# Nanobody side chains at the surface of a bacterial methyltransferase

The target is a bacterial methyltransferase type 11 domain-containing protein, possibly just one domain of it. The binder is a nanobody, and both chains are numbered sequentially, without an antibody numbering scheme.

Target sequence: MGIYRDVILPRLCDLSMRNERLRPYRERVIGAAQGRVLEIGVGSGLNLPFYGPVVGEVLALEPSAGLVAMAREAPRSDLPVSFIDASAEAIPLDDKSVDTVVTTWTLCTIPDAAAALTEMRRVLRPGGKLLFVEHGLAPDRGVRWWQDTLTPVWRRISGGCHLNRPIRSMIECGGFRMERVETGYMQGPKPMTFMYEGSARPE

Starting nanobody: EVQLVESGGGLVQTGGSLRLSCTASGSISDFNVMGWYRQVPGTQYELVAGIFKYGTTVYEDSVKGRFTISRDNAKNTLYLQMNSLKPEDTGMYYCAGKEIGKRPYSWGQGTQVTVSS

Modelled complex:
């Protein structure tokens, strides 16, 4: 509540997400989006410059007022963007209303990620895609131990981010069929940098 | 304004190859993204392949492994090498790019690709 949640934490999140090592992930994931796009957890709007010309509009979902304020100022050229102040756990959109759902480094922070994934599936049109890049549970036992050990503390200071979420399994259990998934470490602390990147389709 | 002109389209049999070129009237070195887009009659434009300023590429899943996008900033030209063509690749192909500074996308006039059975 108050200053930390509304002012300090959004600025810390923004600083952490401006890491240039994240740029290629944004280019690949956001660059593949098309049509009417729902972006889960738009944050400070760092993805907005990467949407291509086959994206007709972006519906930008972000419950944090501090992050939305930054996102409204982000460069986005001629792209129509509508900001939606809502949780991904209850998306205020009709069934089968969007062509692409995008989530980048957000599933770790959503309290009920299963509910959010069900909602993402609900709003996707037949033939639509979920595009994702997320950090989560690593395959290495030593890294997993650190992820499990650090997550309770990390959740308190990061606004709820889990280091140990099994991203692939979560997406599949949310009613998606994986079309493509690539995994690996990005440069950085291993408990925080095991990436899942890919696309999935609603079953 | 920078003008983009596509060339290299044509009629080809299934399994064949084509190389599309997109030549700009000015420098493309400041384009932060360029790409090839296609339209099948009666549908919206869809991404075929994109390339970002520092070399990241993105491909539509149906063409991945068959198509290769590249750019030559010195020649102000974007290329699309299209191999193992299928009838579903038939369509009008457009080159587009976006300059730094939030300008609208620059678009070409299109070049027709037709893949016969």
């Amino acid at each position: 509540m108050g200053i930390y949640r509304d002012v300090i934490l959004p600025r810390l999140c923004d600083l952490s997400m401006r890491n240039e090592r994240l740029r290629p992930y944004r280019e690949r994931v956001i660059g593949a989006a098309q049509g009417r796009v729902l972006e889960i957890g738009v944050g400070s709007g760092l993805n907005l410059p990467f949407y291509g010309p086959v994206v007709g509009e972006v519906l930008a979902l972000e419950p944090s007022a501090g992050l939305v304020a930054m996102a409204r100022e982000a460069p986005r050229s001629d792209l129509p963007v509508s900001f939606i102040d809502a949780s991904a756990e209850a998306i205020p959109l009709d069934d089968k209303s969007v062509d692409t759902v995008v989530t980048t480094w957000t599933l770790c922070t959503i309290p009920d990620a299963a509910a959010a994934l069900t909602e993402m599936r609900r709003v996707l049109r037949p033939g639509g895609k979920l595009l994702f890049v997320e950090h989560g549970l690593a395959p290495d036992r030593g890294v997993r131990w650190w992820q499990d050990t650090l997550t309770p503390v990390w959740r308190r200071i990061s606004g709820g981010c889990h280091l140990n979420r099994p991203i692939r399994s979560m997406i599949e259990c949310g009613g998606f069929r994986m079309e493509r998934v690539e995994t690996g470490y990005m440069q950085g602390p291993k408990p925080m940098t095991f990436m899942y990147e890919g696309s999935a389709r609603p079953e | 304004e920078v003008q983009l002109v596509e060339s290299g389209g044509g009629l080809v049999q299934t399994g064949g190859s084509l190389r599309l070129s997109c030549t700009a009237s000015g420098s493309i070195s400041d384009f932060n993204v360029m790409g090839w887009y296609r339209q099948v009659p009666g549908t919206q434009y869809e991404l075929v392949a994109g390339i970002f300023k520092y070399g990241t590429t993105v491909y539509e899943d149906s063409v991945k492994g068959r198509f290769t996008i590249s750019r030559d900033n010195a020649k102000n030209t974007l290329y699309l090498q299209m191999n193992s063509l299928k009838p579903e690749d038939t369509g009008m192909y457009y080159c587009a790019g976006k300059e730094i500074g939030k300008r609208p996308y620059s678009w070409g006039q299109g070049t027709q690709v037709t893949v016969s059975s």

The target site combines a helical stretch around Glu27, the segment from Pro49 to Val54, a loop around Ser77, and strands bearing Lys129, Glu179 and Arg180.

Every structure and effect here comes from computer prediction, and none is measured. Each step makes replacements in the best nanobody so far, called the reference.

## 1. p.Val33Arg

Binder Val33, in CDR1, has no steady contact with the target. With arginine there, predicted binding is much stronger, and this design becomes the reference. Arg33 hydrogen-bonds to the backbone of target Pro49 and Tyr51, probably because its long side chain reaches carbonyl oxygens that valine can neither reach nor bond to.

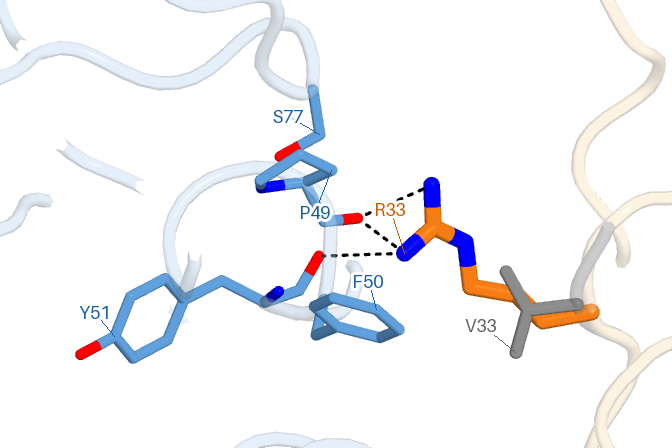
Close-up of p.Val33Arg, with the old side chain gray, the new one orange, and target Pro49, Phe50, Tyr51 and Ser77 blue. Dashes in these pictures mark polar contacts in a single prediction; a bond that most other predictions lack is treated as absent in the text.

## 2. p.Phe52Tyr and p.Lys98Arg

Binder Phe52, in CDR2, rests against target Glu27, while Lys98, in CDR3, grazes target Ser77. The pair is computed to be unfavorable and is dropped. Tyr52 keeps the packing and adds a hydrogen bond to the target Phe50 backbone, and Arg98 brushes target Pro49 and Ser77. These contacts do not explain the loss.

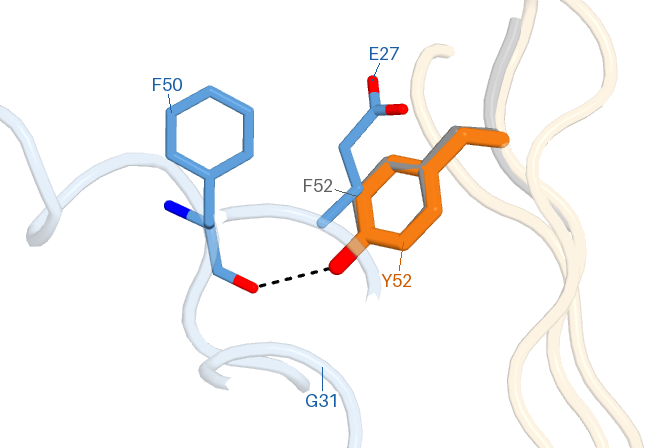
The p.Phe52Tyr replacement beside target Glu27, Gly31 and Phe50.

## 3. p.Val58His

Binder Val58, in CDR2, lies against target Arg28, Gly31 and Ala32. Histidine is predicted to destabilize the complex severely, so valine stays. No reliable pose emerges. A compact nonpolar side chain probably fits this close approach to the helix better than a larger, polar ring.

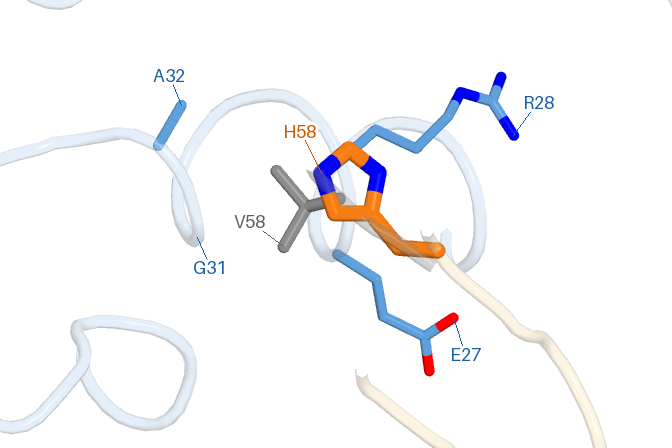
Target Glu27, Arg28, Gly31 and Ala32 around p.Val58His.

## 4. p.Tyr54Phe and p.Arg103His

Binder Tyr54, in CDR2, only skims target Arg23, and Arg103, in CDR3, has no lasting partner. The pair is predicted to be harmless but brings no gain, and the reference stands. Phe54 makes no steady contact and His103 lightly touches target Ser77 and Asp78, suggesting that little is lost or added.

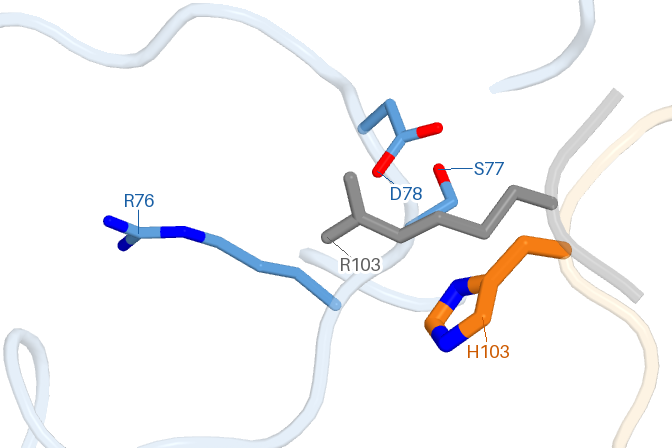
A view of p.Arg103His with target Arg76, Ser77 and Asp78.

## 5. p.Tyr54Gln

Binder Tyr54, with its faint touch on target Arg23, now becomes glutamine. Predicted binding is essentially unchanged, and tyrosine is retained. Gln54 finds no steady partner, and binder Val58 loses contact with target Gly31. The ring at position 54 seems to contribute little.

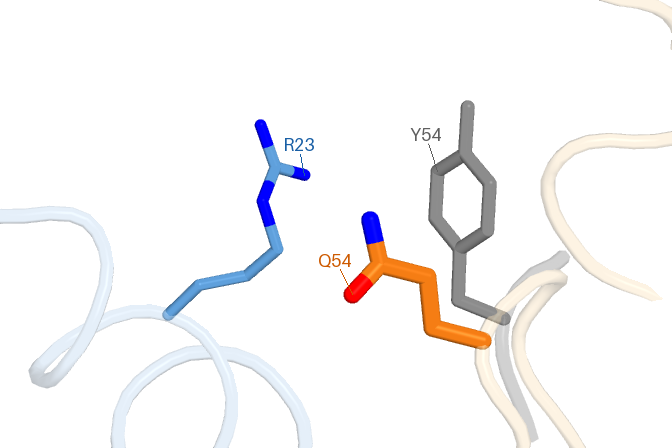
The p.Tyr54Gln replacement near target Arg23.

## 6. p.Phe52Leu

Leucine replaces binder Phe52, which lies against target Glu27. Predicted binding is far weaker, and the replacement is discarded. The nanobody cannot be placed with confidence. Leucine is hydrophobic too, so the size and flat face of phenylalanine probably matter.

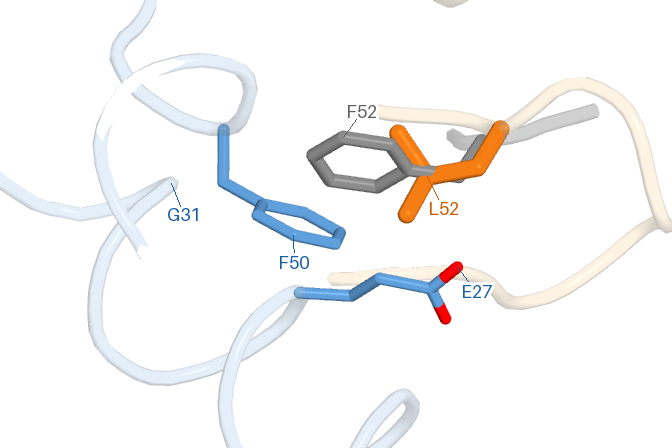
Close-up of p.Phe52Leu with target Glu27, Gly31 and Phe50.

## 7. p.Asn32Phe and p.Lys98Arg

Binder Asn32, in CDR1, has no steady contact, and Lys98 grazes target Ser77. Together the replacements are predicted to stabilize the complex, and both enter the reference.

Phe32 settles against target Pro49 and Phe50. Arg98 hydrogen-bonds to the target Pro49 backbone and leans on Ser77. Binder Arg103 also engages target Ser77, though near the like-charged Arg76. Salt bridges from binder Asp61 to target Arg180 and binder Lys64 to target Glu182 disappear. Nonpolar burial and backbone bonding plausibly outweigh those losses, but the credit belongs to the pair.

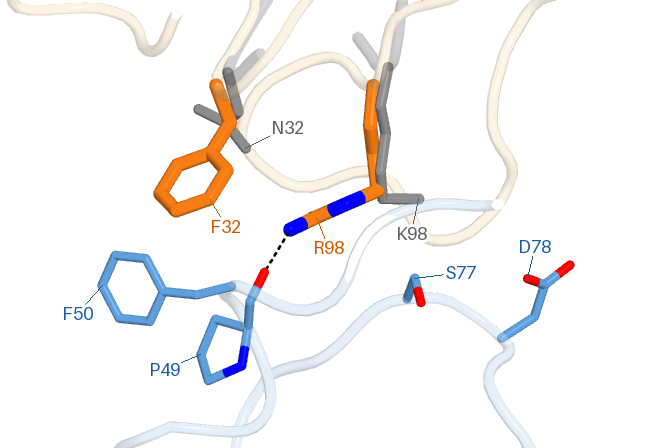
Both p.Lys98Arg and p.Asn32Phe, with target Pro49, Phe50, Ser77 and Asp78.

## 8. p.Tyr105Ala

Binder Tyr105, in CDR3, covers target Gly52 and Pro53 and hydrogen-bonds to the Tyr51 backbone. Alanine is predicted to be very harmful and is not kept. Ala105 has no steady contact, binder Phe32 loses target Pro49, and binder Arg103 loses its bond to target Ser77. The ring may therefore help seat neighboring parts of the interface.

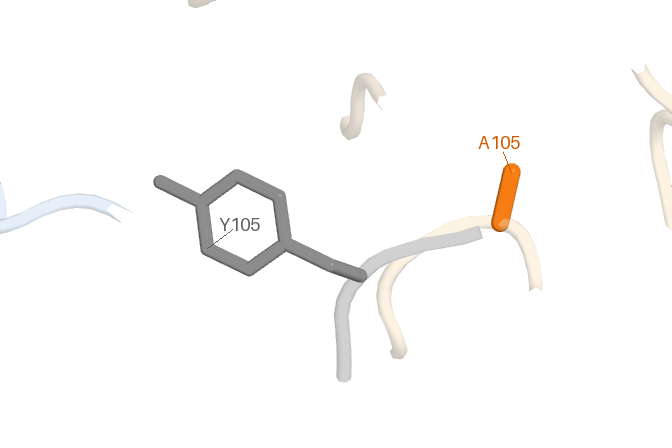
Close-up of p.Tyr105Ala, with the old binder laid onto the new pose and no target residue near enough to draw.

## 9. p.Phe52Asn

In the current reference, binder Phe52 contacts target Glu27, Gly31 and Phe50. Asparagine is computed to be strongly unfavorable, leaving the reference as it is. No dependable pose results, presumably because a small polar amide cannot cover the surface that the ring spans.

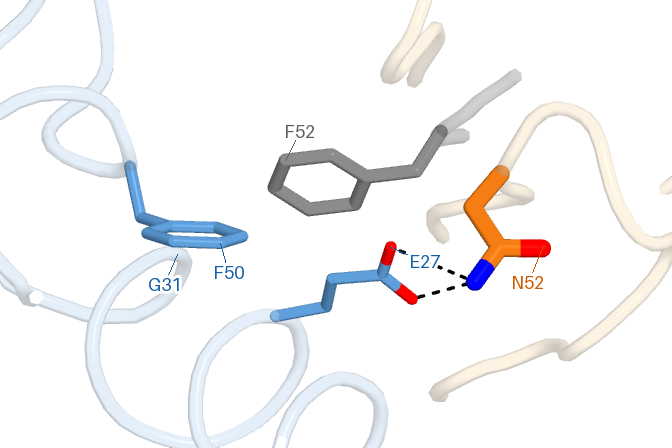
Target Glu27, Gly31 and Phe50 beside p.Phe52Asn.

## 10. p.Phe52Met, p.Thr56Ser, p.Pro104Leu and p.Tyr105Arg

In CDR2, binder Phe52 spans target Glu27, Gly31 and Phe50, and Thr56 packs and hydrogen-bonds with Glu27. In CDR3, Pro104 brushes target Asp78, and Tyr105 engages target Tyr51 through Pro53. Predicted binding is much weaker, and the set is dropped. The pose is uncertain. Losing both aromatic rings is a likely cause, though the individual effects cannot be separated.

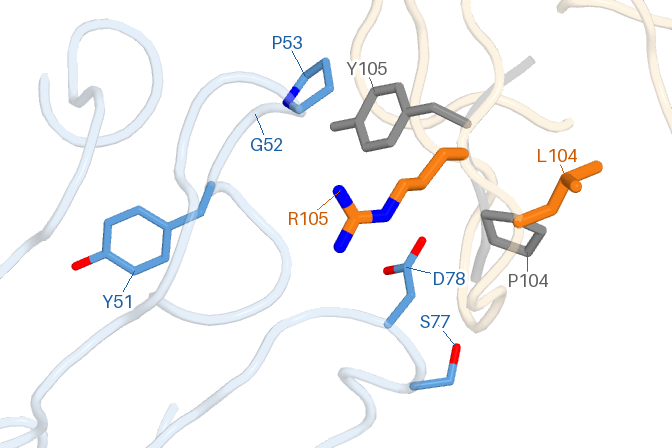
The p.Tyr105Arg and p.Pro104Leu replacements with target Tyr51, Gly52, Pro53, Ser77 and Asp78.

## 11. p.Tyr54Ser

Binder Tyr54 now has no steady target contact. Serine is predicted to be helpful and joins the reference. Ser54 hydrogen-bonds to target Glu27, while binder Arg103 stops packing against target Asp78. A short side chain probably places its hydroxyl where the carboxylate can accept a bond, which tyrosine, phenylalanine and glutamine do not achieve.

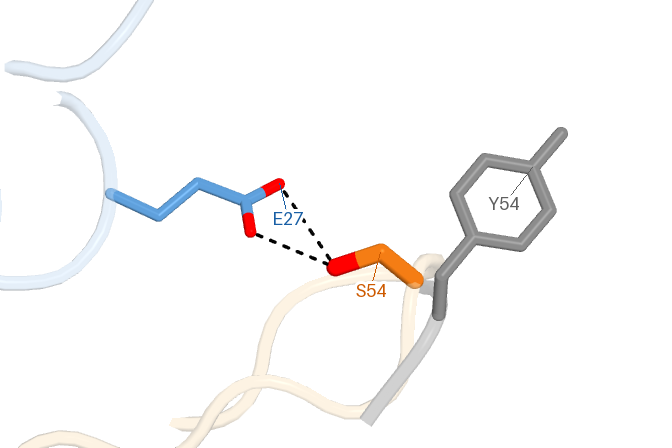
A view of p.Tyr54Ser and target Glu27.

## 12. p.Phe52Leu

With Ser54 in place, leucine again replaces binder Phe52, which contacts target Glu27, Gly31 and Phe50. It is predicted to destabilize the complex greatly, so phenylalanine remains. Again there is no trustworthy pose. The contacts gained since step 6 apparently cannot make up for this ring.

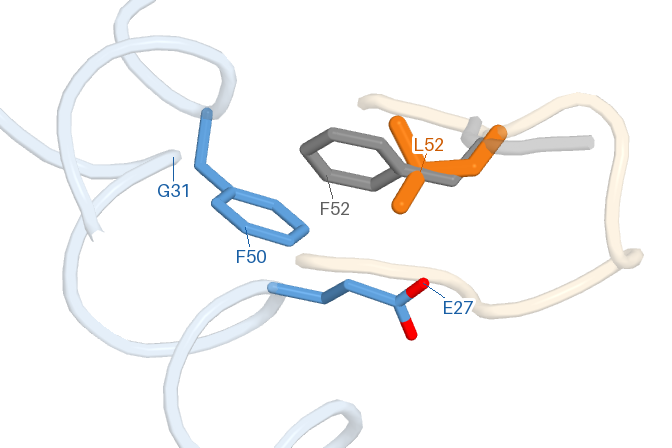
The p.Phe52Leu replacement among target Glu27, Gly31 and Phe50.

## 13. p.Phe52Leu, p.Arg98Lys, p.Pro104Asn and p.Tyr105Trp

Binder Phe52 lies on target Glu27, Gly31 and Phe50, and Arg98 contacts target Pro49 and Ser77. Binder Pro104 skims target Asp78, while Tyr105 engages target Tyr51 through Pro53, plus Ser77. The combination is computed to be highly unfavorable and is set aside. Its placement is unreliable. Leu52 alone does the same, so little can be learned about the other replacements.

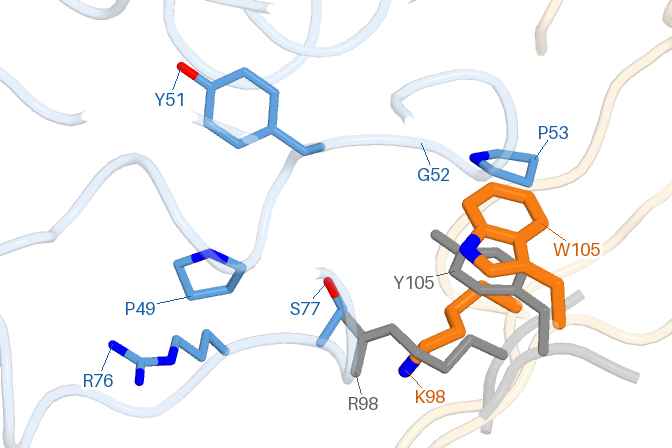
Close-up of p.Tyr105Trp and p.Arg98Lys with target Pro49, Tyr51, Gly52, Pro53, Arg76 and Ser77.

## 14. p.Phe32Ile

Binder Phe32 sits against target Pro49 and Phe50. With isoleucine, predicted binding is weaker, and the reference keeps its ring. Ile32, like the original asparagine, makes no steady contact. Reach and aromatic shape seem to matter beyond hydrophobicity, which supports a role for Phe32 in the gain at step 7.

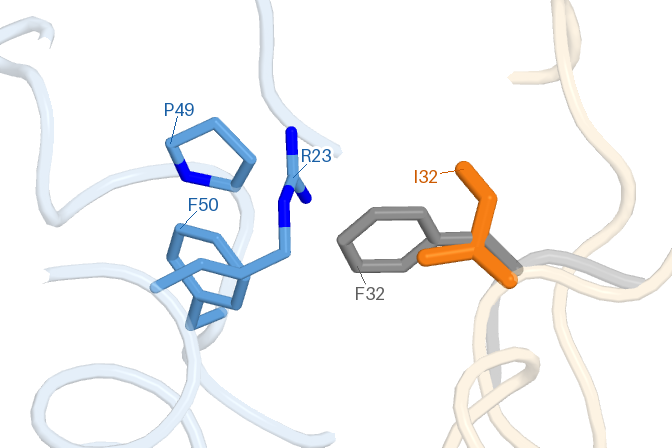
Target Arg23, Pro49 and Phe50 around p.Phe32Ile.

## 15. p.Tyr105Phe

Binder Tyr105 hydrogen-bonds to the target Tyr51 backbone and rests on Gly52, Pro53 and Ser77. Removing its hydroxyl is predicted to be harmless, with no benefit, so tyrosine stays. Phe105 preserves the packing without the bond, and binder Arg103 trades a salt bridge with target Asp78 for packing. Comparison with alanine suggests that the ring does most of the work.

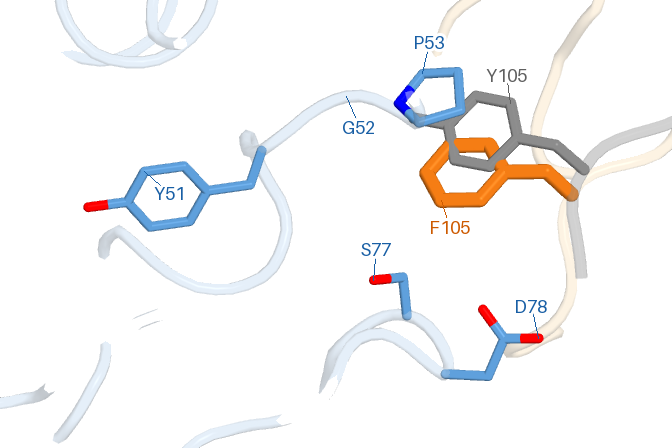
The p.Tyr105Phe replacement with target Tyr51, Gly52, Pro53, Ser77 and Asp78.

## 16. p.Phe52Tyr, p.Thr57Leu, p.Arg98Val and p.Arg103Phe

Binder Phe52 contacts target Glu27, Gly31 and Phe50, whereas Thr57, also in CDR2, has no steady partner. Binder Arg98 engages target Pro49 and Ser77. Binder Arg103 bonds to target Ser77 and Asp78, near Arg76. The set is predicted to be very harmful and is discarded. No credible pose is found. Removing both arginines' polar contacts may contribute, as may Tyr52, also present in step 2.

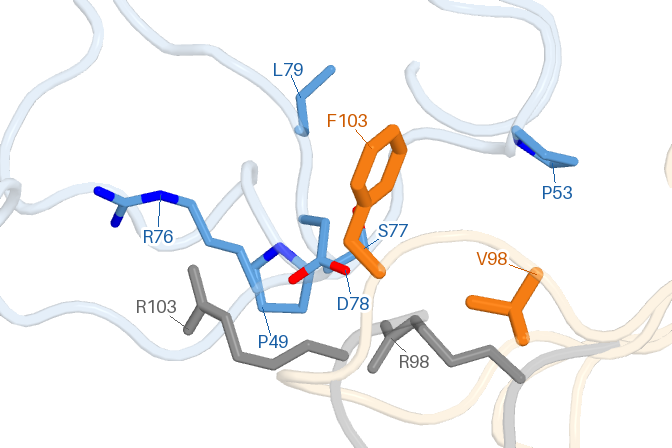
Both p.Arg103Phe and p.Arg98Val, laid onto the earlier design's pose, with target Pro49, Pro53 and Arg76 through Leu79.

## 17. p.Arg33Tyr, p.Arg103Lys, p.Pro104Glu and p.Tyr105His

Binder Arg33 now hydrogen-bonds to the backbone of target Gly31 and Phe50. Binder Arg103 bonds to the target Ser77 backbone and forms a salt bridge with Asp78, which Pro104 grazes. Binder Tyr105 engages target Tyr51 through Pro53, plus Ser77. Predicted binding is stronger, and the whole set enters the reference.

Tyr33 covers target Gly52 and Pro53, while His105 retains only Pro53. Lys103 packs against target Ser77 and Asp78 and keeps a backbone-to-backbone bond with Asp78, without the salt bridge or the close approach to Arg76. Glu104 sits near the like-charged target Asp78. Tyr33 may take over some packing from position 105, but no single replacement can claim the gain.

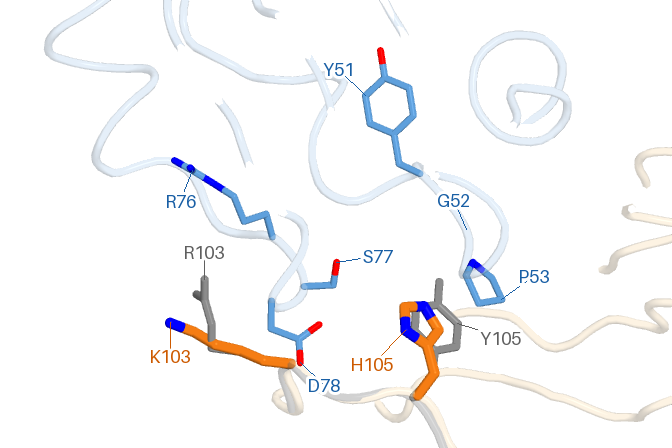
A view of p.Arg103Lys and p.Tyr105His with target Tyr51 through Pro53 and Arg76 through Asp78.

## 18. p.His105Tyr

Binder His105 rests on target Pro53. Restoring tyrosine is computed to be neutral, so histidine remains. Tyr105 recovers the bond to the target Tyr51 backbone and packing on Gly52 and Ser77. Either ring appears sufficient here, so the gain in step 17 probably comes from among the other replacements.

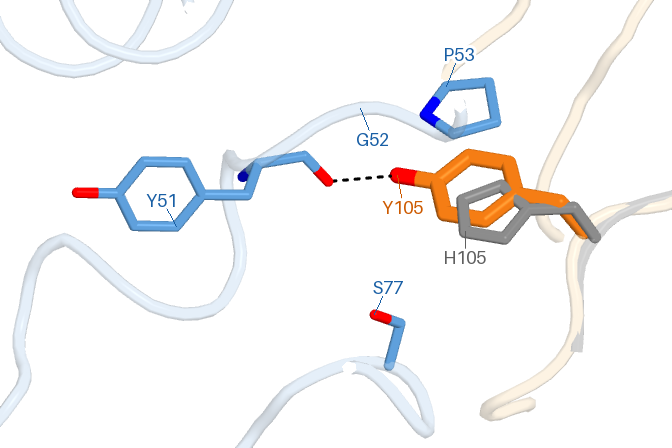
Close-up of p.His105Tyr with target Tyr51, Gly52, Pro53 and Ser77.

## What the predictions favor

The best design comes from step 17. Its predicted binding is much stronger than that of the starting nanobody, and its modelled interface is confident.

Final nanobody: EVQLVESGGGLVQTGGSLRLSCTASGSISDFFYMGWYRQVPGTQYELVAGIFKSGTTVYEDSVKGRFTISRDNAKNTLYLQMNSLKPEDTGMYYCAGREIGKKEHSWGQGTQVTVSS

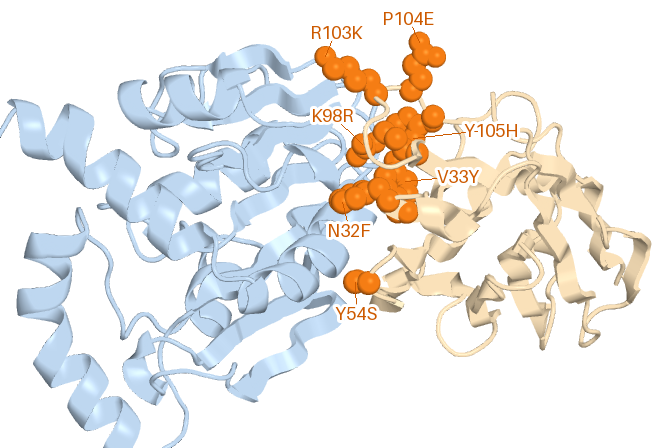
The whole final complex, with the target pale blue, the binder pale orange, and side chains that differ from the start as orange spheres.

The predictions favor rings over the target segment from Pro49 to Pro53. Binder Phe32 covers target Pro49 and Phe50, while binder Tyr33 and His105 join framework Tyr37 and Trp107 around target Pro53. Position 105 also accepts tyrosine or phenylalanine. At position 33, arginine is an alternative that bonds to the target backbone and clearly improves on valine.

Against the helix, the favored binder residues are phenylalanine at 52, a compact valine at 58, and short hydroxyl side chains at 54 and 56 that bond to target Glu27, though Thr56 is never tested alone. Binder Arg98 and Lys103 reach the target Ser77 loop and bond to the backbone of Pro49 and Asp78, respectively. Their support comes only from combined replacements, and Glu104 has no evident benefit of its own.

The predictions argue against replacing binder Phe52, since every design that does so fares worse. They also disfavor histidine at 58, isoleucine at 32 and alanine at 105.